# Mutating a helical minibinder against methylated-DNA--protein-cysteine methyltransferase

The target is methylated-DNA--protein-cysteine methyltransferase from Dermatophagoides.

Target sequence: MDCKMIRINLSTPICLLEITSCTNGLHTIKRIEQSFNQKIYHLNDTENIDNKSYPKSLIQAFNWFRQYFDNNYGQPDLDLYDLMKNNKLLCRKIQLTNFKRKTYLELLKNIQYGQCSSYSELSKMVINNNHSARAIGTVMKNNPLIIMIPCHRIIKKSGIIGKYAGEEDPMKRWLIEHEKTTTIKPRK

Starting binder sequence: MTEQEKIVIDVLELMMEQMKEVFEKVKEKAKNGDEEKALELLEELIEDIENSVKIMKYLKKLMKKRQ

Folding the sequences together gives this model.
């Protein structure tokens, strides 16, 4: 092995996140319910995280979340599509099938901050066929880097504008609404 | 094989795993006397099978284009 994994907990407006990384990239970002004696970082803890010898990808993810949850910032600066395409986002020990990798690439490329699409539309983007929507659903559930890989933007065909229809997860609805209300905000 | 064919094969493998899981749930609910849920899952399984056939036909077309 070989991956010396570093793990931090990050408090956000909607949940507690566990971020795991090594020097080769991110391993996981997942929602957790409690930290079990680990330090909890907050979005304004810039000096504390900068004082640690953390992997570069871990610091990048922390800064990405600071931008993401800043209501005056909008879309974070880091080009996640470019990192994923060049195999620099995830550690290579996090193996993705060809389908899973293509799905996340199409998601990052075509469904931008503040936008939503359906499982069947993403299926068309990935395999030119809309009959794999259920397989897309499984890829969304097994997202290794929640929020950063924006699976929350994929919803059932029922619209989300003006109506709460097809909403399954309050976190998912919050993320969609957050991105819509912060889509076009000038910096400063 | 082309990159597209590899992706479609991954989809079919995942769909096959999903269908196995749904079938196991059908057996479990039927064994436990929960017939309404067993029928609901069976309808889900039928739809999954129909979709997998459409994906298999698509894979067949991709392979024939290479010939």
């Amino acid at each position: 092995m070989d991956c010396k994994m570093i793990r931090i907990n990050l408090s956000t407006p909607i949940c507690l996140l566990e971020i795991t990384s090594c020097t080769n990239g991110l391993h996981t970002i997942k929602r957790i319910e409690q930290s079990f004696n680990q330090k909890i970082y907050h979005l304004n803890d810039t000096e504390n995280i900068d004082n640690k010898s953390y992997p570069k990808s871990l610091i990048q993810a922390f800064n990405w979340f600071r931008q993401y949850f800043d209501n005056n910032y909008g879309q974070p600066d880091l080009d996640l599509y470019d990192l994923m395409k060049n195999n620099k986002l995830l550690c290579r020990k996090i193996q993705l099938t060809n389908f899973k990798r293509k799905t996340y690439l199409e998601l990052l490329k075509n469904i931008q901050y503040g936008q939503c699409s359906s499982y069947s539309e993403l299926s068309k983007m990935v395999i030119n066929n809309n009959h794999s929507a259920r397989a897309i659903g499984t890829v969304m559930k097994n997202n290794p880097l929640i929020i950063m890989i924006p699976c929350h933007r994929i919803i059932k065909k029922s619209g989300i504008i003006g109506k709460y229809a097809g909403e399954e997860d309050p976190m998912k609805r919050w993320l969609i609404e957050h991105e819509k209300t912060t889509t076009i905000k000038p910096r400063k | 094989m082309t990159e597209q064919e590899k992706i479609v094969i991954d989809v079919l493998e995942l769909m096959m795993e999903q269908m196995k899981e749904v079938f196991e749930k059908v057996k479990e609910k039927a064994k436990n006397g929960d017939e309404e849920k067993a029928l609901e899952l069976l309808e889900e399984l039928i739809e999954d099978i129909e979709n997998s056939v459409k994906i298999m036909k698509y894979l067949k077309k991709l392979m024939k284009k290479r010939q």

Every structure and binding outcome here comes from computation, and none has been measured experimentally.

## Both binder helices, from target Asn98 to Thr138

The first variant combines I7W, D10N, N51F and K54Y. In the binder, Ile7 rests against target Asn98, Phe99 and Lys102, Asp10 hydrogen-bonds to Asn98 and the backbone of Asn98 and Phe99, and Asn51 and Lys54 touch target His131. The variant is predicted to bind far more weakly than the parent sequence, meaning the best design so far. It cannot be placed reliably on the target, so contacts offer no explanation.

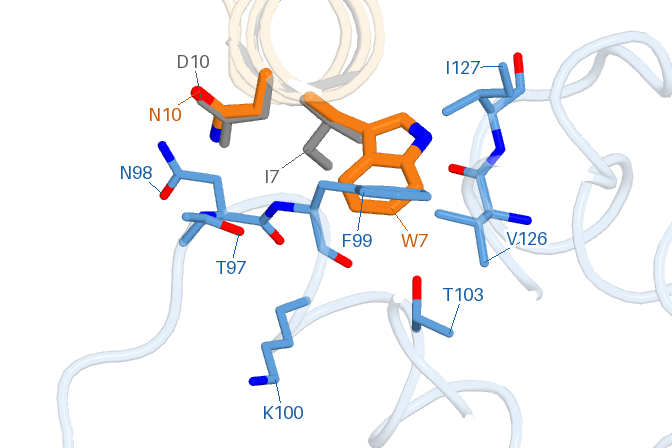
I7W and D10N are overlaid on the parent's pose near target Asn98 and Phe99, with old side chains gray, new ones orange and target residues blue. Throughout, dashed lines are the polar contacts of just the one model drawn; the text follows the consensus of the predictions, so the two can differ.

Next come K6L, Q18L, K54V and I55W. Binder Lys6 grazes target Asn98, Gln18 hydrogen-bonds to target Thr138, and Lys54 and Ile55 meet target His131, with Ile55 also reaching Asn129. The predicted effect is strongly negative. Trp55 gains contacts, but Leu18 loses the Thr138 bond and binder Tyr58 loses its bond to the target Ile127 backbone. The bulky indole may displace its neighbors.

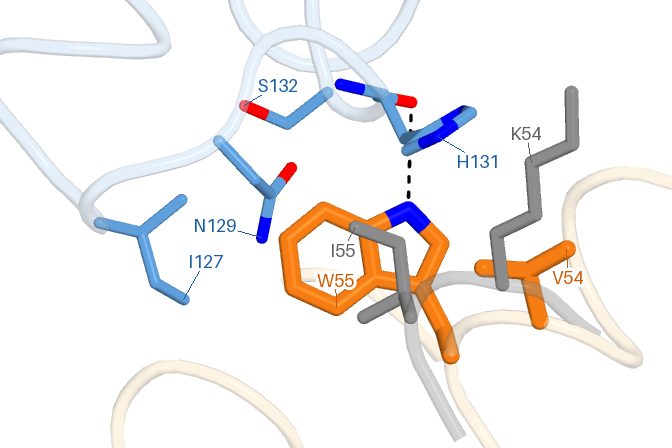
I55W and K54V are shown with target Ile127, Asn129, His131 and Ser132.

D10F, L14F, N51L and K54S replace the binder's hydrogen-bonding aspartate, two partners of target His131, and Leu14, which lies against target Phe99, Ala135 and Thr138. This variant badly underperforms in silico. No dependable pose emerges, so crowding by the two rings is only a guess.

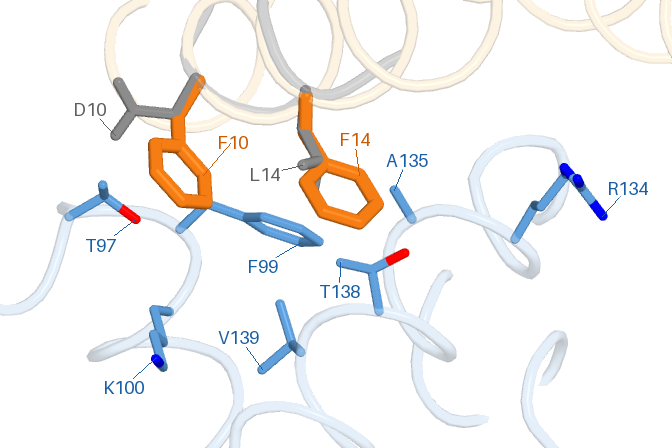
L14F and D10F are overlaid on the parent's pose beside target Phe99, Ala135 and Thr138.

I7T alone changes the binder side chain beside target Asn98, Phe99 and Lys102. It is predicted to be harmful. Thr7 touches target Phe99 and Ile127 but gives up Asn98 and Lys102, suggesting that a smaller, more polar residue covers this patch poorly.

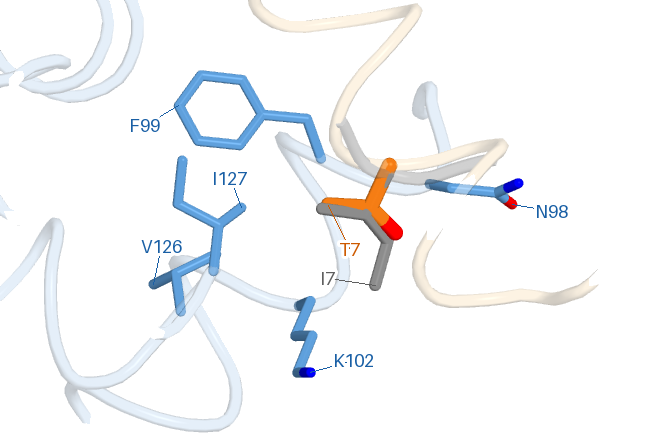
I7T is shown among target Asn98, Phe99, Lys102 and Ile127.

V11L, D48S, K54S and Y58F alter the binder's contact with target Phe99, its salt bridge to Arg134, a contact with His131 and a hydrogen bond to the Ile127 backbone, respectively. Together they are predicted to be harmless, but without a gain the parent sequence stays. Leu11 reaches target Ile127 and Ser132, and binder Asn51 gains a bond to His131, while the Asp48 salt bridge and Tyr58 bond disappear. Gains and losses may cancel.

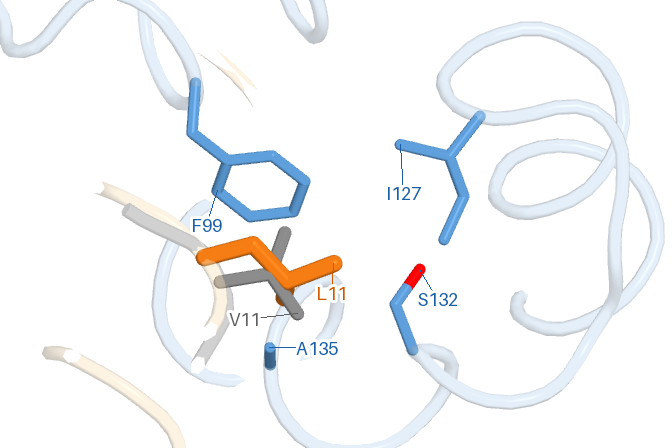
V11L is shown with target Phe99, Ile127, Ser132 and Ala135.

D10M replaces only the binder aspartate bonded to target Asn98 and Phe99. The mutation is computed to be unfavorable. Met10 still touches both but forms no hydrogen bonds. A carboxylate probably suits this site because a target helix begins here, leaving backbone NH groups in need of an acceptor.

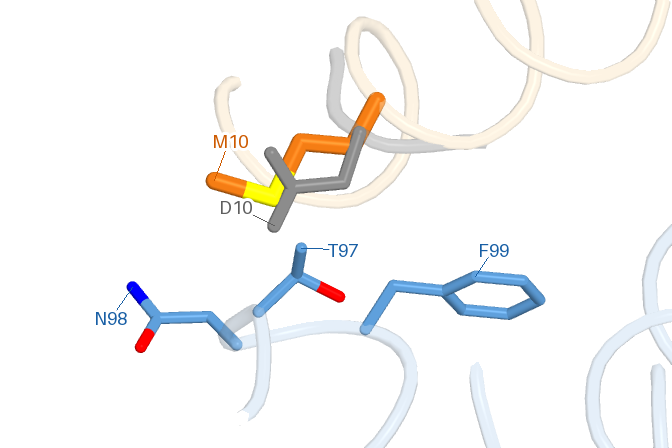
D10M is shown beside target Thr97, Asn98 and Phe99.

## The target's Ile127 to Ser132 stretch

Q18Y, N51E, K54F and Y58F change the binder residues bonded to target Thr138 and Ile127, plus two that touch His131. Weaker binding is predicted. Glu51 gains a hydrogen bond to His131, but Tyr18 and Phe58 lose their predecessors' bonds, which may cost more.

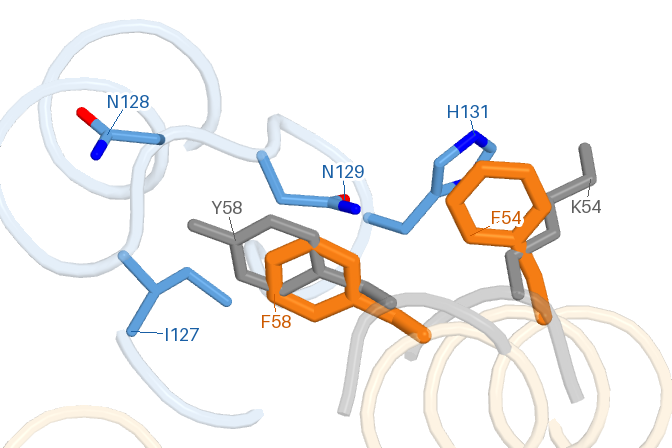
Y58F and K54F are shown with target Ile127, Asn128, Asn129 and His131.

Q4F, N51S and I55Y follow. Binder Gln4 bonds to the target Ile127 backbone, Asn51 touches target His131, and Ile55 meets target Asn129 and His131. The combination is computed to be highly unfavorable. Ser51 loses steady contact and Phe4 lacks the backbone bond, although Tyr55 bonds to target Asn129 and Ser132. As with tryptophan, a large ring at position 55 may add contacts while spoiling the overall fit.

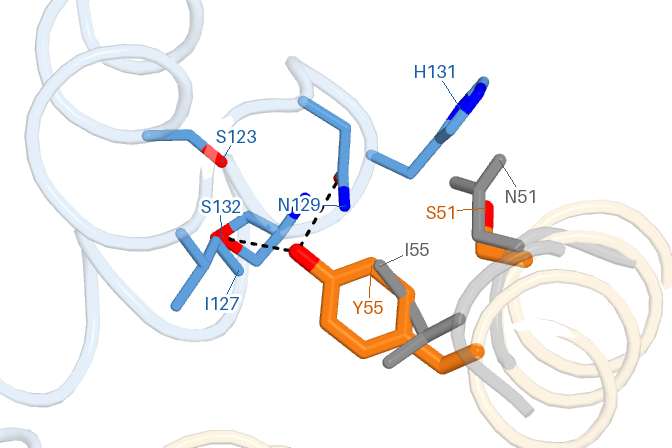
I55Y and N51S are shown near target Ile127, Asn129, His131 and Ser132.

## The binder's first helix and target Phe99

Q4N, V11R and E44D affect the binder's bond to target Ile127, its contact with Phe99 and a salt bridge to Arg134, respectively. The predicted effect is severely negative. The complex has no trustworthy arrangement to explain this, though burying a long, charged arginine beside Phe99 could be costly.

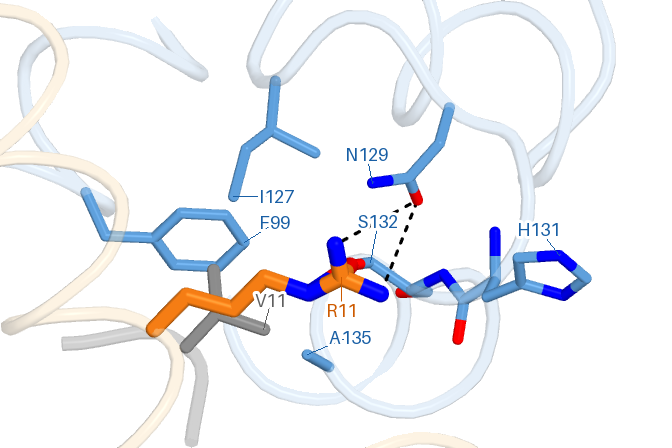
V11R is shown with target Phe99, Ile127, His131 and Ser132.

V11A alone trims the binder valine that touches target Phe99. The variant is predicted to bind more tightly and becomes the parent sequence. Ala11 keeps the contact, while binder Lys6 and Asp10 settle against target Asn98 and binder Met15 reaches target Ser132. The small side chain may let the helix seat more closely, although leucine was tolerated in combination, so size is probably not a strict limit.

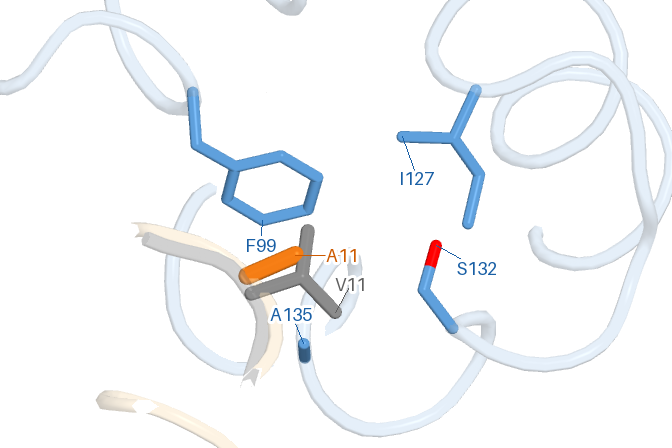
V11A is shown with target Phe99, Ile127, Ser132 and Ala135.

The next mutations are Q4M, I9V, V22L and K54H. Binder Gln4 now only skims target Val126 to Asn128, Ile9 has no steady partner, Val22 grazes target Arg134, and Lys54 touches target His131. The variant outperforms the parent sequence in silico, and all four mutations carry forward. Met4 lies against target Ile127, His54 keeps the His131 contact, and Val9 and Leu22 make no lasting contact. Nonpolar packing by Met4 might help, but no single mutation can be credited.

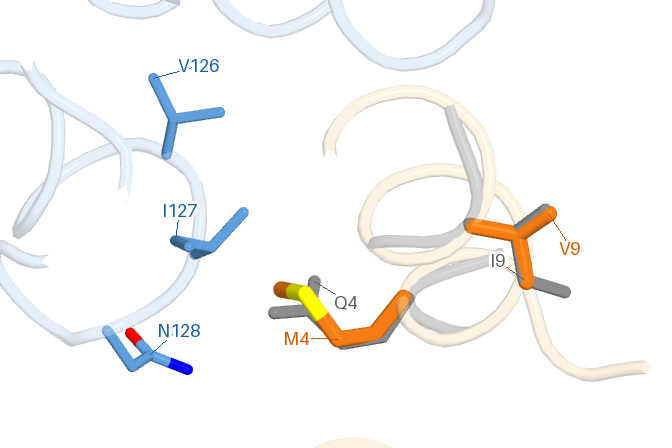
Q4M and I9V are shown with target Val126, Ile127 and Asn128.

## Around target Ser132 and Arg134

K6R, M15F and I55V come together. Binder Lys6 touches target Asn98, Met15 touches target Ser132, and Ile55 now meets target Ile127, His131 and Ser132. The set is predicted to be harmful. Arg6 and Phe15 keep the same partners and Val55 loses only Ser132, so the contacts leave the cause unclear.

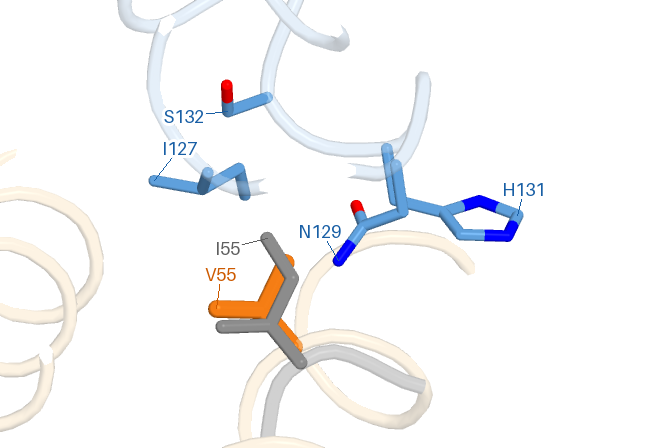
I55V is shown beside target Ile127, Asn129, His131 and Ser132.

D10L, A11V and D48E change the binder aspartate bonded to target Asn98 and Phe99, the alanine against Phe99, and the aspartate paired with target Arg134. Much weaker binding is predicted. Leu10 makes no hydrogen bonds, Glu48 forms no salt bridge, and the binder's Lys6 and Met15 contacts vanish. The earlier single mutations suggest that both losing Asp10 and restoring Val11 contribute.

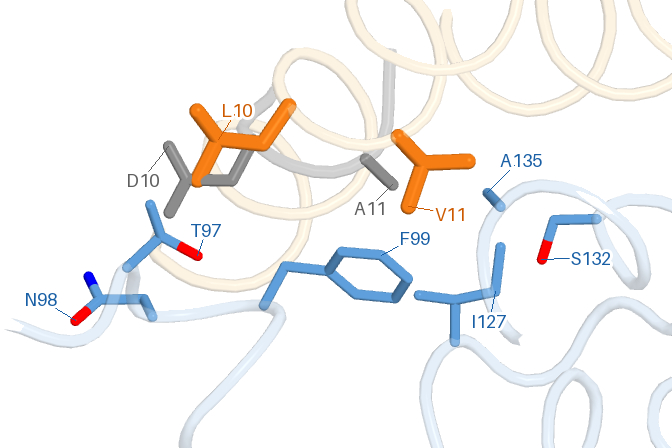
D10L and A11V are shown with target Thr97, Asn98, Phe99 and Ser132.

E35L, E44M and I55V all lie on the binder's second helix. Glu35 has no steady partner, Glu44 forms a salt bridge with target Arg134, and Ile55 meets target Ile127, His131 and Ser132. The predicted effect is positive, and this becomes the parent sequence. Leu35 and Met44 make no lasting contact, Val55 loses Ser132, and binder Met4 slips off Ile127. These losses do not explain the gain. Since I55V also appears in an unfavorable variant, its own effect is unresolved.

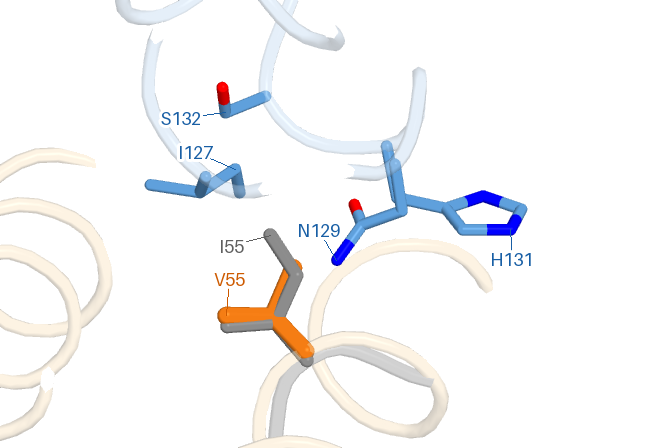
I55V is shown with target Ile127, Asn129, His131 and Ser132.

## Along the binder's first helix

I7F changes the binder isoleucine lying against target Asn98, Phe99 and Lys102. It underperforms in silico by a wide margin. Phe7 loses Phe99, binder Asp10 loses a hydrogen bond to Asn98, and binder Val55 leaves target Ile127, despite some gains elsewhere. Together with I7T, this suggests that the site needs the shape of isoleucine as well as its hydrophobicity.

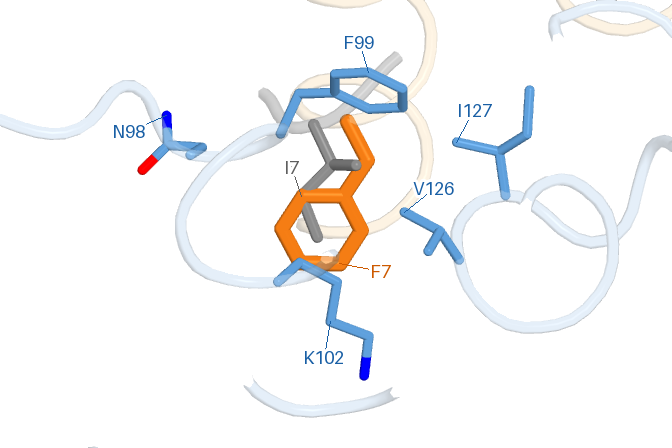
I7F is shown among target Asn98, Phe99, Lys102 and Ile127.

Q18N shortens the binder glutamine that bonds to target Thr138 and now also to the Arg134 backbone. The predicted effect is neutral, and the parent sequence keeps Gln18. Asn18 retains only the Thr138 bond, so the Arg134 interactions at this position seem dispensable.

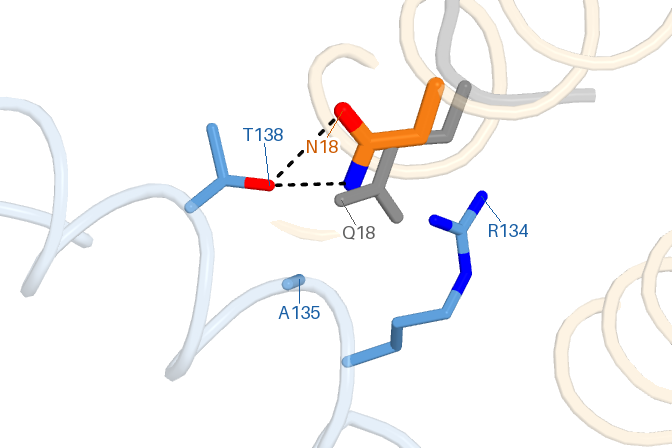
Q18N is shown near target Arg134, Ala135 and Thr138.

M15P replaces the binder methionine resting on target Ser132. It is computed to be very unfavorable. Pro15 merely brushes target Ala135, and binder Asp10, Gln18 and Val55 all shed contacts. Proline lacks the backbone NH that a helix relies on, so distortion probably spreads through the interface.

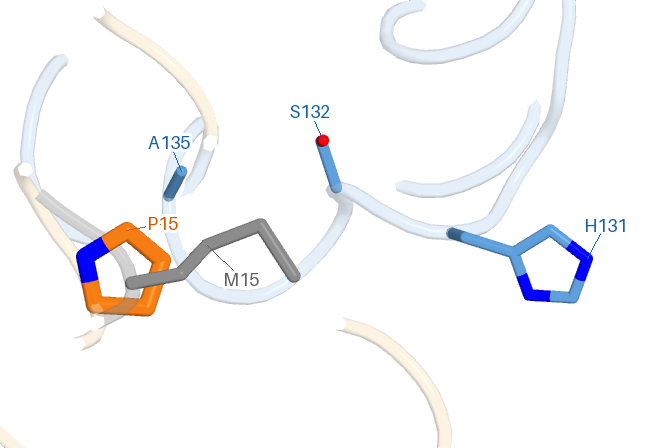
M15P is shown beside target His131, Ser132 and Ala135.

## The whole interface

The best design carries Q4M, I9V, V11A, V22L, E35L, E44M, K54H and I55V. It is predicted to bind far more tightly than the starting binder, and its interface is modelled with confidence.

Final binder sequence: MTEMEKIVVDALELMMEQMKELFEKVKEKAKNGDLEKALELLEMLIEDIENSVHVMKYLKKLMKKRQ

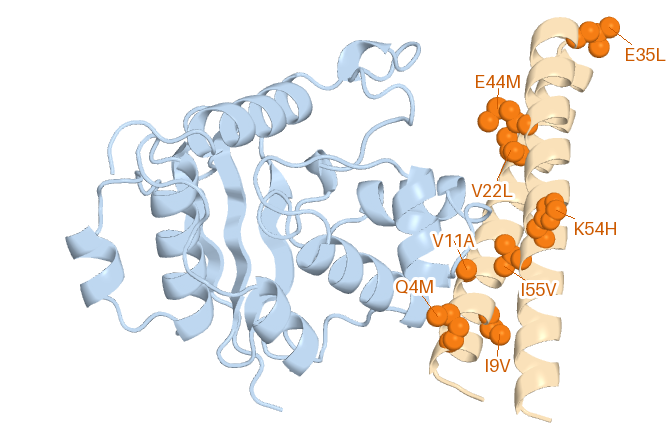
The whole complex is shown with the target pale blue, the binder pale orange and side chains that differ from the start as orange spheres.

The predictions favor a first helix fitted closely around target Phe99. The clearest preferences are a branched aliphatic Ile7, a hydrogen-bond-accepting Asp10 and a small Ala11. Binder Leu14 extends this nonpolar surface, Met15 reaches target Ser132, and either glutamine or asparagine at position 18 can bond to target Thr138.

On the second helix, the favored design pairs Asp48 with target Arg134, gathers Asn51, His54 and an aliphatic Val55 around target His131, and sets Tyr58 against target Ile127 with a bond to Asn128. These preferences are less certain because they come from combined mutations, and each salt bridge to Arg134 was lost in some variant without a net predicted penalty.

The predictions argue against threonine or phenylalanine at binder position 7, nonpolar replacements for Asp10, and proline at position 15. More tentatively, they also disfavor arginine at position 11 and large aromatic rings at position 55, even when those rings add contacts.